Editing a nanobody against an apicomplexan TBC domain protein

The starting design was a 122-residue nanobody, modelled against helices and adjoining loops of a TBC domain containing protein from Apicomplexa. All structures and binding outcomes here were computed, and none was measured.

Target: MFCLQDHFTFGQPGIQRSVMKLTDIVKRVDEPLYVHLSTQGVDFLQMSFRWMNCLLMREFPLRCIIRLWDTYIAEHAEGFSSFHVYVCAVFLVFWSQQLKQMNFQQLMIFIQNFPTADWTEQEMETLLAEA

Starting nanobody: QVQLVESGGGLVQAGGSLRLSCAASGSLSGLRTVGWYRQAPGKQRELVAVITSGGSTFYADSVEGRSTISSDNAKNTVYLQLSSLKPEDTAVYYCNAVFRGGGTILRQTSYWGQGTQVTVSS

Structure prediction before any mutation:
Amino acid sequence: MFCLQDHFTFGQPGIQRSVMKLTDIVKRVDEPLYVHLSTQGVDFLQMSFRWMNCLLMREFPLRCIIRLWDTYIAEHAEGFSSFHVYVCAVFLVFWSQQLKQMNFQQLMIFIQNFPTADWTEQEMETLLAEA
Amino acid sequence: QVQLVESGGGLVQAGGSLRLSCAASGSLSGLRTVGWYRQAPGKQRELVAVITSGGSTFYADSVEGRSTISSDNAKNTVYLQLSSLKPEDTAVYYCNAVFRGGGTILRQTSYWGQGTQVTVSS
Repeated sequence: MFCLQDHFTFGQPGIQRSVMKLTDIVKRVDEPLYVHLSTQGVDFLQMSFRWMNCLLMREFPLRCIIRLWDTYIAEHAEGFSSFHVYVCAVFLVFWSQQLKQMNFQQLMIFIQNFPTADWTEQEMETLLAEA
Repeated sequence: QVQLVESGGGLVQAGGSLRLSCAASGSLSGLRTVGWYRQAPGKQRELVAVITSGGSTFYADSVEGRSTISSDNAKNTVYLQLSSLKPEDTAVYYCNAVFRGGGTILRQTSYWGQGTQVTVSS
């Protein structure tokens, strides 16, 4: 398991700050999605903990993770954590139209099982370009 | 403009099967996903299945193991195969296509079909 040390535990300040930033970004760029998630009772920390703790490693096939981590390495220390939060935001918004049709139970299942198994480096590059 | 036309609904006995079709006309440039949703009378519309332009799929728990979503790009058509149908599957089934708006993931445009009725008798 390839997870950063300061993101390993629930409630760590680094993860909390990242989740707060994620929440703010989603509210700003896709307020209807933010409102829907809030109305259904989805907790952003609960939703995004795995994304922050494992740097999206569990969300994509290996070929996409390699491409993602290449970009993270190129962003260097000053942009790395901030860039990751934007990547998480764009990844979530990618599914906005589907998510807005789901109740809490469906949301939690879908969010833990985003259908990315057949994504290629090209889909990942598109995601990264938006971030 | 994109237009979506669902077909293949009807009356079927419990345990039976149906194949629903969602035929698209117009430009599919920027297509990201096609989803099937259903709405029973007095209920909220719920997701049934999604297929991405890359072929990845998701199924709601209520139909997991009893459904297959697939696409035929030559015909611009997405299919939902339902089997082992139950009376609780009775609903109007809609397809929804989501497109990248303005060349960005952050802008999205979606289109809905008119729906096709599926009725499962016991």

Numbering runs sequentially along each chain and follows no antibody scheme. The binder's CDR3 lay along the target helix bearing Val90, Phe94 and Gln97, and also reached Glu130. In CDR2, Phe58 rested on target Ile109, Phe110 and Pro115, while Ser56 hydrogen-bonded to the neighbouring loop backbone. CDR1 met target Phe94 and Gln98, and framework residues Tyr37, Arg45 and Trp112 gathered around target Gln101.

Candidate 1, Arg100Tyr with Ser110Leu, was predicted to stabilize the complex greatly. In CDR3, position 100 traded a salt bridge with target Glu130 for packing against Phe94 and a hydrogen bond to its backbone. Leu110 covered target Gln97, as serine had, and extended to Gln101. Fuller coverage of this helix may explain the gain, though neither edit was tested alone. This became the parent.

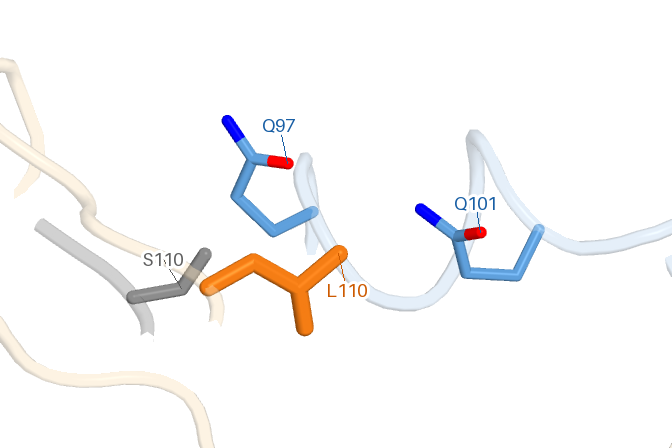
Ser110Leu beside target Gln97 and Gln101, with the old side chain gray, the new one orange and target residues blue. Throughout, dashed lines are the polar contacts of just the one model drawn; some don't hold up in repeat predictions, and the text doesn't count them.

Candidate 2 combined Phe58Asp, Gly103Leu and Leu110Phe, and the prediction was strong destabilization. No reliable binding arrangement emerged. Phe58 had covered target Ile109, Phe110, Asn113 and Pro115, so placing a charge on that largely hydrophobic patch was a plausible cause, although the bulkier CDR3 residues could have contributed.

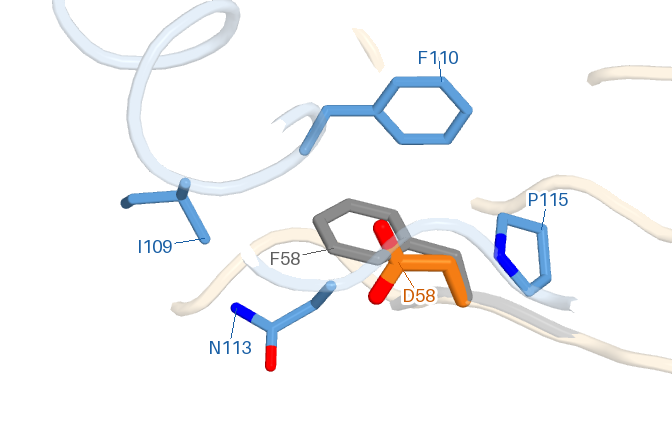
Phe58Asp, laid onto the parent's pose, with target Ile109, Phe110, Asn113 and Pro115.

Ser56Arg and Thr104Ala, in candidate 3, were predicted to destabilize the complex severely. Arg56 still lay against target Ala117 and Asp118 but lacked serine's hydrogen bonds to their backbone, and Ala104 gave up the CDR3 hydrogen bond to target Glu130. Both edits removed a hydroxyl, and new packing elsewhere apparently did not compensate.

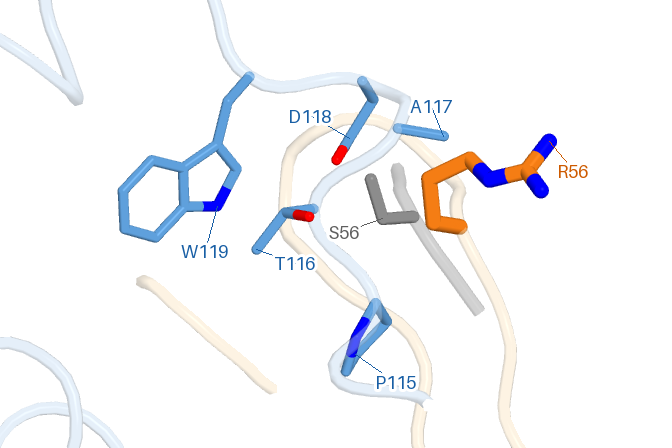
Ser56Arg beside the target stretch from Pro115 to Trp119.

Candidate 4 carried Asn96Val and Leu106Ala in CDR3 and brought a large predicted destabilization. It could not be placed on the target with confidence. Valine could not supply Asn96's side-chain hydrogen bond to target Gln98, while alanine shortened a leucine that had grazed target Val29 and Val93. Either loss might have mattered.

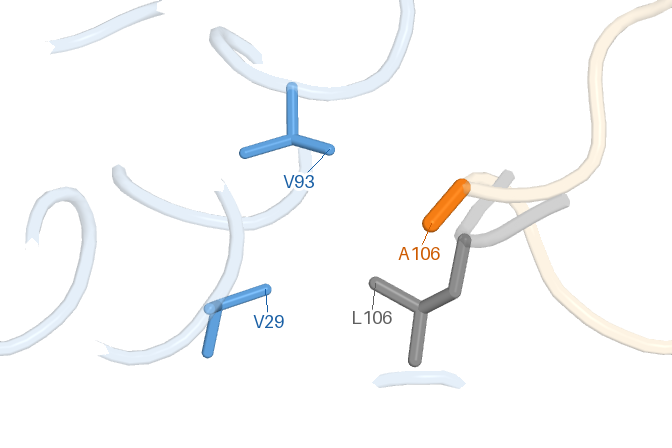
Leu106Ala with target Val29 and Val93.

With Val34Thr and Gly103Asp, candidate 5 left predicted stability essentially unchanged. Before and after, position 34 in CDR1 only brushed target Gln98, and position 103 in CDR3 only brushed Glu130, suggesting that both were peripheral. The edits were not kept.

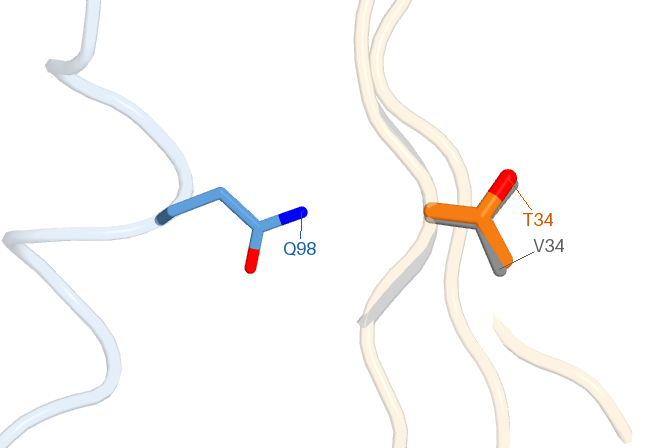
Val34Thr with target Gln98.

Candidate 6, Gly54Tyr with Ile105Tyr, was predicted to destabilize the complex. Tyr54 in CDR2 gained packing and a hydrogen bond with target Glu123. Tyr105 in CDR3 kept target Val90, Phe94 and Glu130 but exchanged Val93 for Leu127, and binder Leu110 lost target Gln101. The ring may have fitted between the helices less well than isoleucine, but its effect was not isolated.

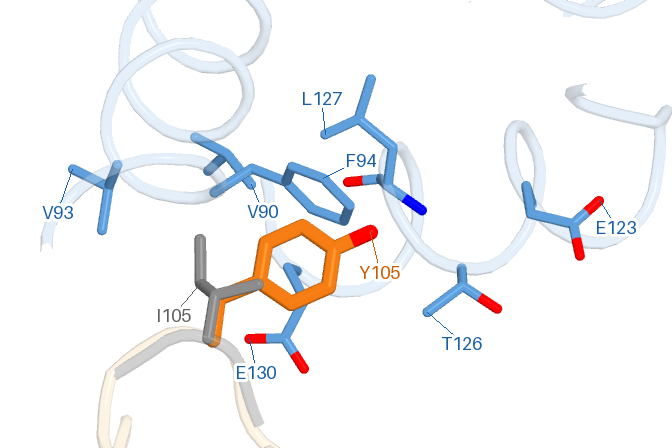
Ile105Tyr among target Val90, Val93, Phe94, Leu127 and Glu130.

For candidate 7, with Val34Ala, Tyr100Arg and Leu110Asp, the computed destabilization was large. Arg100 left target Phe94 and recovered its salt bridge with Glu130. Asp110 scarcely reached target Gln97 and lost Gln101, while Ala34 made no lasting contact. Uncovering the helix probably cost more than the salt bridge returned.

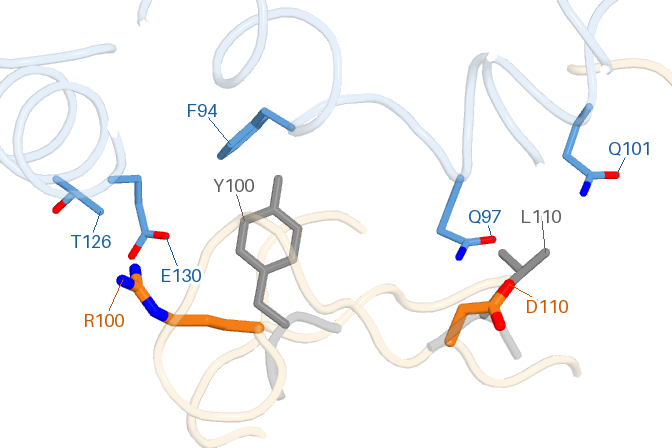
Leu110Asp and Tyr100Arg with target Phe94, Gln97, Gln101 and Glu130.

Candidate 8 paired Gly54Tyr with Phe58Tyr and was predicted to destabilize the complex sharply, leaving no dependable pose. Tyr54 had been compatible with a pose in candidate 6, so suspicion fell on position 58, where even an added hydroxyl might be hard to accommodate against target Ile109 and Phe110.

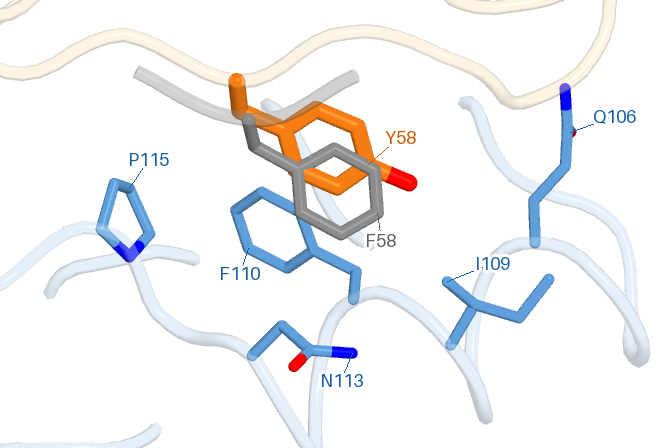
Phe58Tyr, superimposed on the parent's pose, with target Gln106, Ile109, Phe110, Asn113 and Pro115.

Arg32Leu and Tyr100Arg made up candidate 9, which destabilized the modelled complex. Leu32 in CDR1 reached target Phe94, whereas the parent's arginine had no stable partner. Arg100 again abandoned Phe94 for Glu130, and framework hydrogen bonds to target Gln98 and Gln106 disappeared. The result was consistent with a preference for an aromatic residue at position 100.

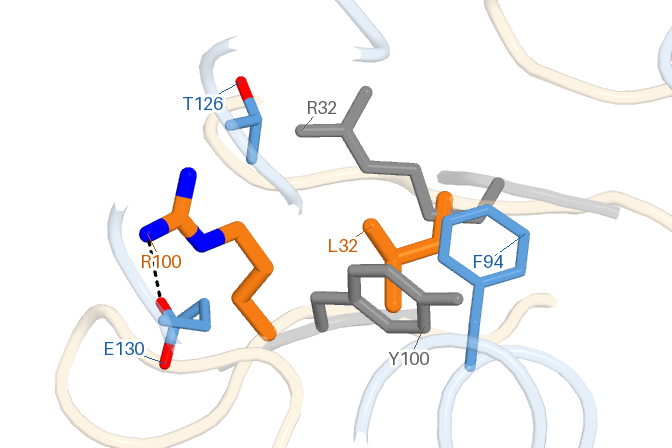
Tyr100Arg and Arg32Leu with target Phe94, Thr126 and Glu130.

Candidate 10 introduced Gly54Ser, Ser56Ala and Val98Ile, together predicted to be destabilizing. Ser54 made only glancing contacts, and Ile98 in CDR3 lay on target Gln97 and Gln98 as valine had. Ala56 retained a backbone hydrogen bond to target Asp118 but none to Ala117. As in candidate 3, the missing serine hydroxyl was a possible cause.

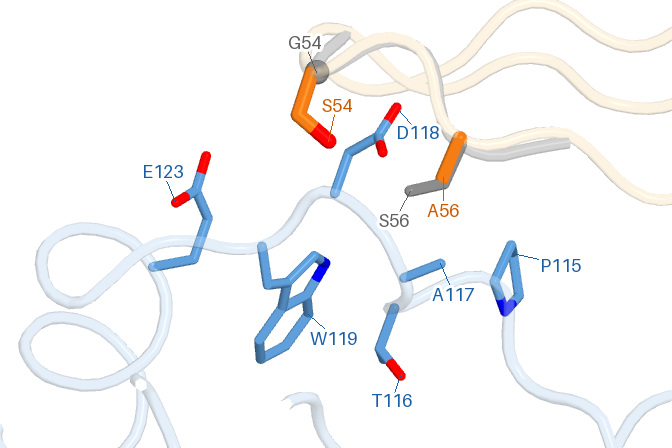
Ser56Ala and Gly54Ser with target Pro115 through Trp119 and Glu123.

Candidate 11, containing Thr33Val, Gly35Tyr and Leu106Ile, was expected to destabilize the complex heavily. Without a trustworthy pose, only the parent offered clues. In CDR1, valine removed the hydroxyl with which Thr33 could bond to target Gln98, and tyrosine added bulk where Gly35 had sat close to that same glutamine. Leu106 had made only faint contact.

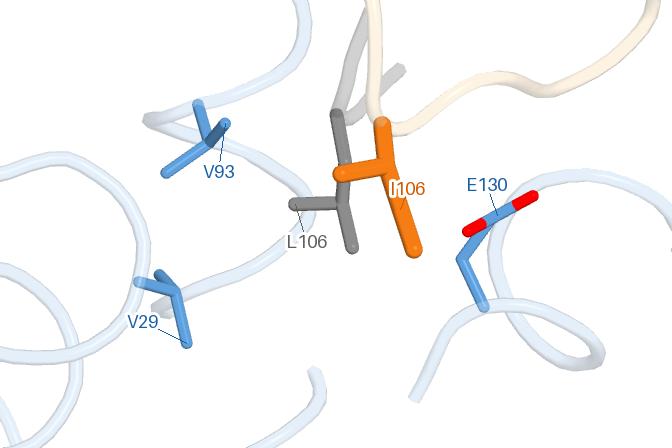
Leu106Ile, laid onto the parent's pose, with target Val29, Val93 and Glu130.

Arg32Leu, Gly54Arg and Thr109Ser, in candidate 12, were predicted to stabilize the complex. Where glycine had hardly reached target Asp118, Arg54 lay along Asp118 and Trp119 and formed a salt bridge with Glu123. Leu32 met target Phe94, while position 109 in CDR3 remained without a steady partner. A long, positive side chain plausibly suited the acidic patch, though the gain belonged to the edits jointly. It came despite binder Tyr100 losing its hydrogen bond to Phe94. All three edits passed into the new parent.

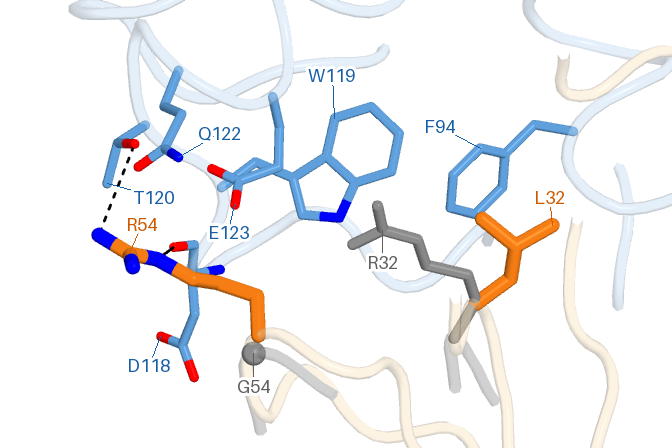
Gly54Arg and Arg32Leu with target Phe94, Asp118, Trp119 and Glu123.

Candidate 13 joined Thr33Tyr to Phe58Met, with severe predicted destabilization and no convincing placement. Thr33 had fitted against target Trp95 and bonded to Gln98, where tyrosine may have been too large. Methionine also removed the flat ring that had covered the target patch around Phe110.

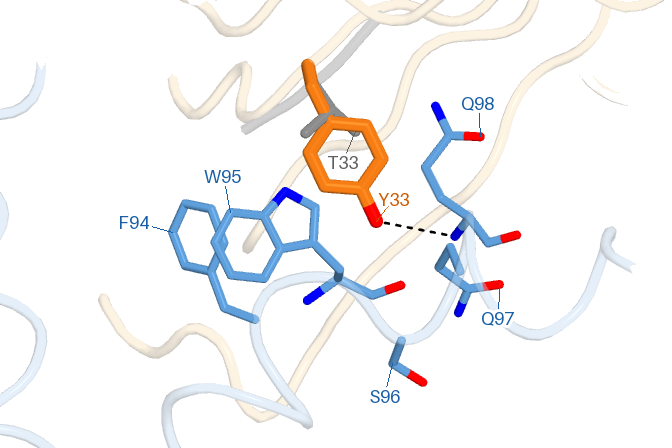
Thr33Tyr beside target Phe94 through Gln98.

Val34Met and Thr104Ser, in candidate 14, made no appreciable difference to computed stability. Met34 remained at the fringe of target Gln98, and Ser104 preserved the hydrogen bond to Glu130, suggesting that either small hydroxyl residue could serve. The parent was retained.

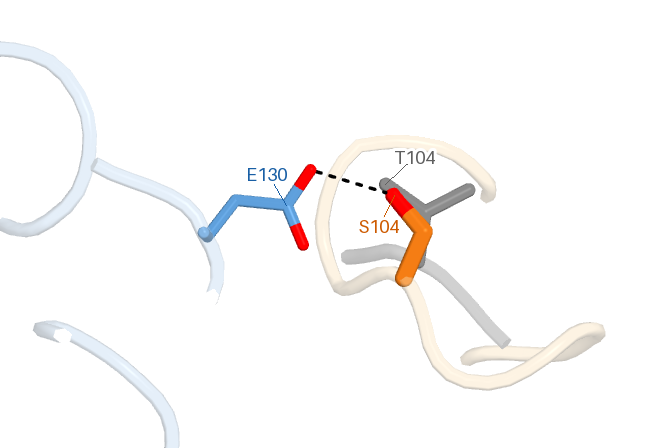
Thr104Ser with target Glu130.

Candidate 15, Leu32Phe with Tyr100Phe, was predicted to stabilize the complex. Tyr100 had no persistent contact in this parent, whereas Phe100 settled against target Phe94. Phe32 lost leucine's contact with that ring, but binder Leu31 and Thr33 gained it. Rearranged packing around Phe94 may explain the improvement, and both edits were kept.

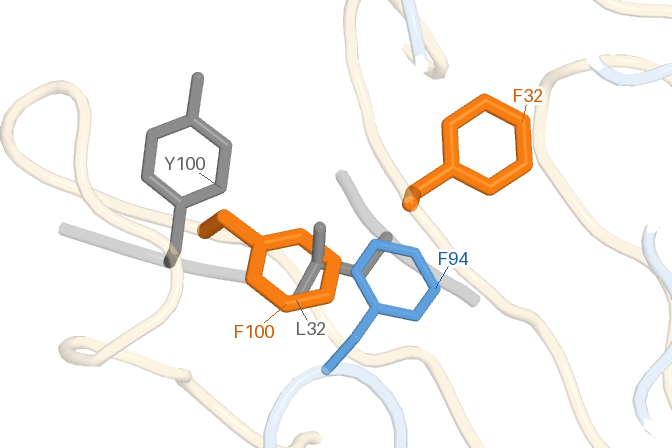
Leu32Phe and Tyr100Phe with target Phe94.

Candidate 15 was the best design overall, with a confidently modelled interface and far greater predicted stability of the complex than at the start. Its net edits were Arg32Phe, Gly54Arg, Arg100Phe, Thr109Ser and Ser110Leu.

Final nanobody: QVQLVESGGGLVQAGGSLRLSCAASGSLSGLFTVGWYRQAPGKQRELVAVITSRGSTFYADSVEGRSTISSDNAKNTVYLQLSSLKPEDTAVYYCNAVFFGGGTILRQSLYWGQGTQVTVSS

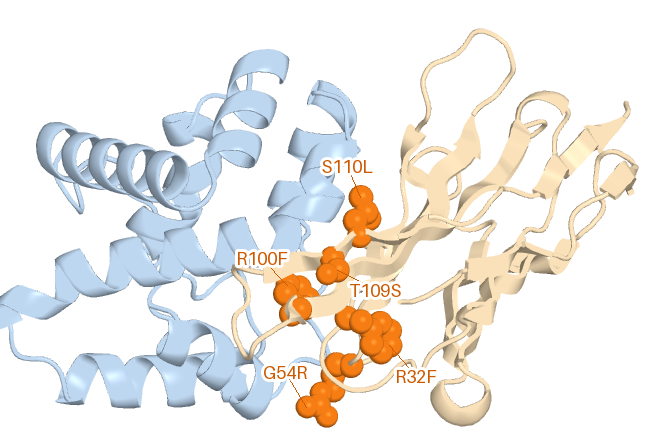
The final complex, with the target pale blue, the binder pale orange and side chains that differ from the start as orange spheres.

Because edits always came in groups, the preferences at individual positions remained inferences. Along the target helix, the predictions favored hydrophobic coverage from the binder: an aromatic residue at 100 against Phe94, isoleucine at 105 against Val90 and Val93, and leucine at 110 against Gln97. In CDR2, they favored phenylalanine at 58 on the target's Ile109, Phe110 and Pro115, and arginine at 54 near acidic Asp118 and Glu123.

They also favored keeping the binder's compact hydrogen-bonding residues: Thr33 and Asn96 for target Gln98, Ser56 for the loop backbone, and threonine or serine at 104 for Glu130. The changes to avoid, on these predictions, were replacing Phe58, removing those polar groups, crowding positions 33, 35 or 105 with tyrosine, and putting arginine at 100 or aspartate at 110.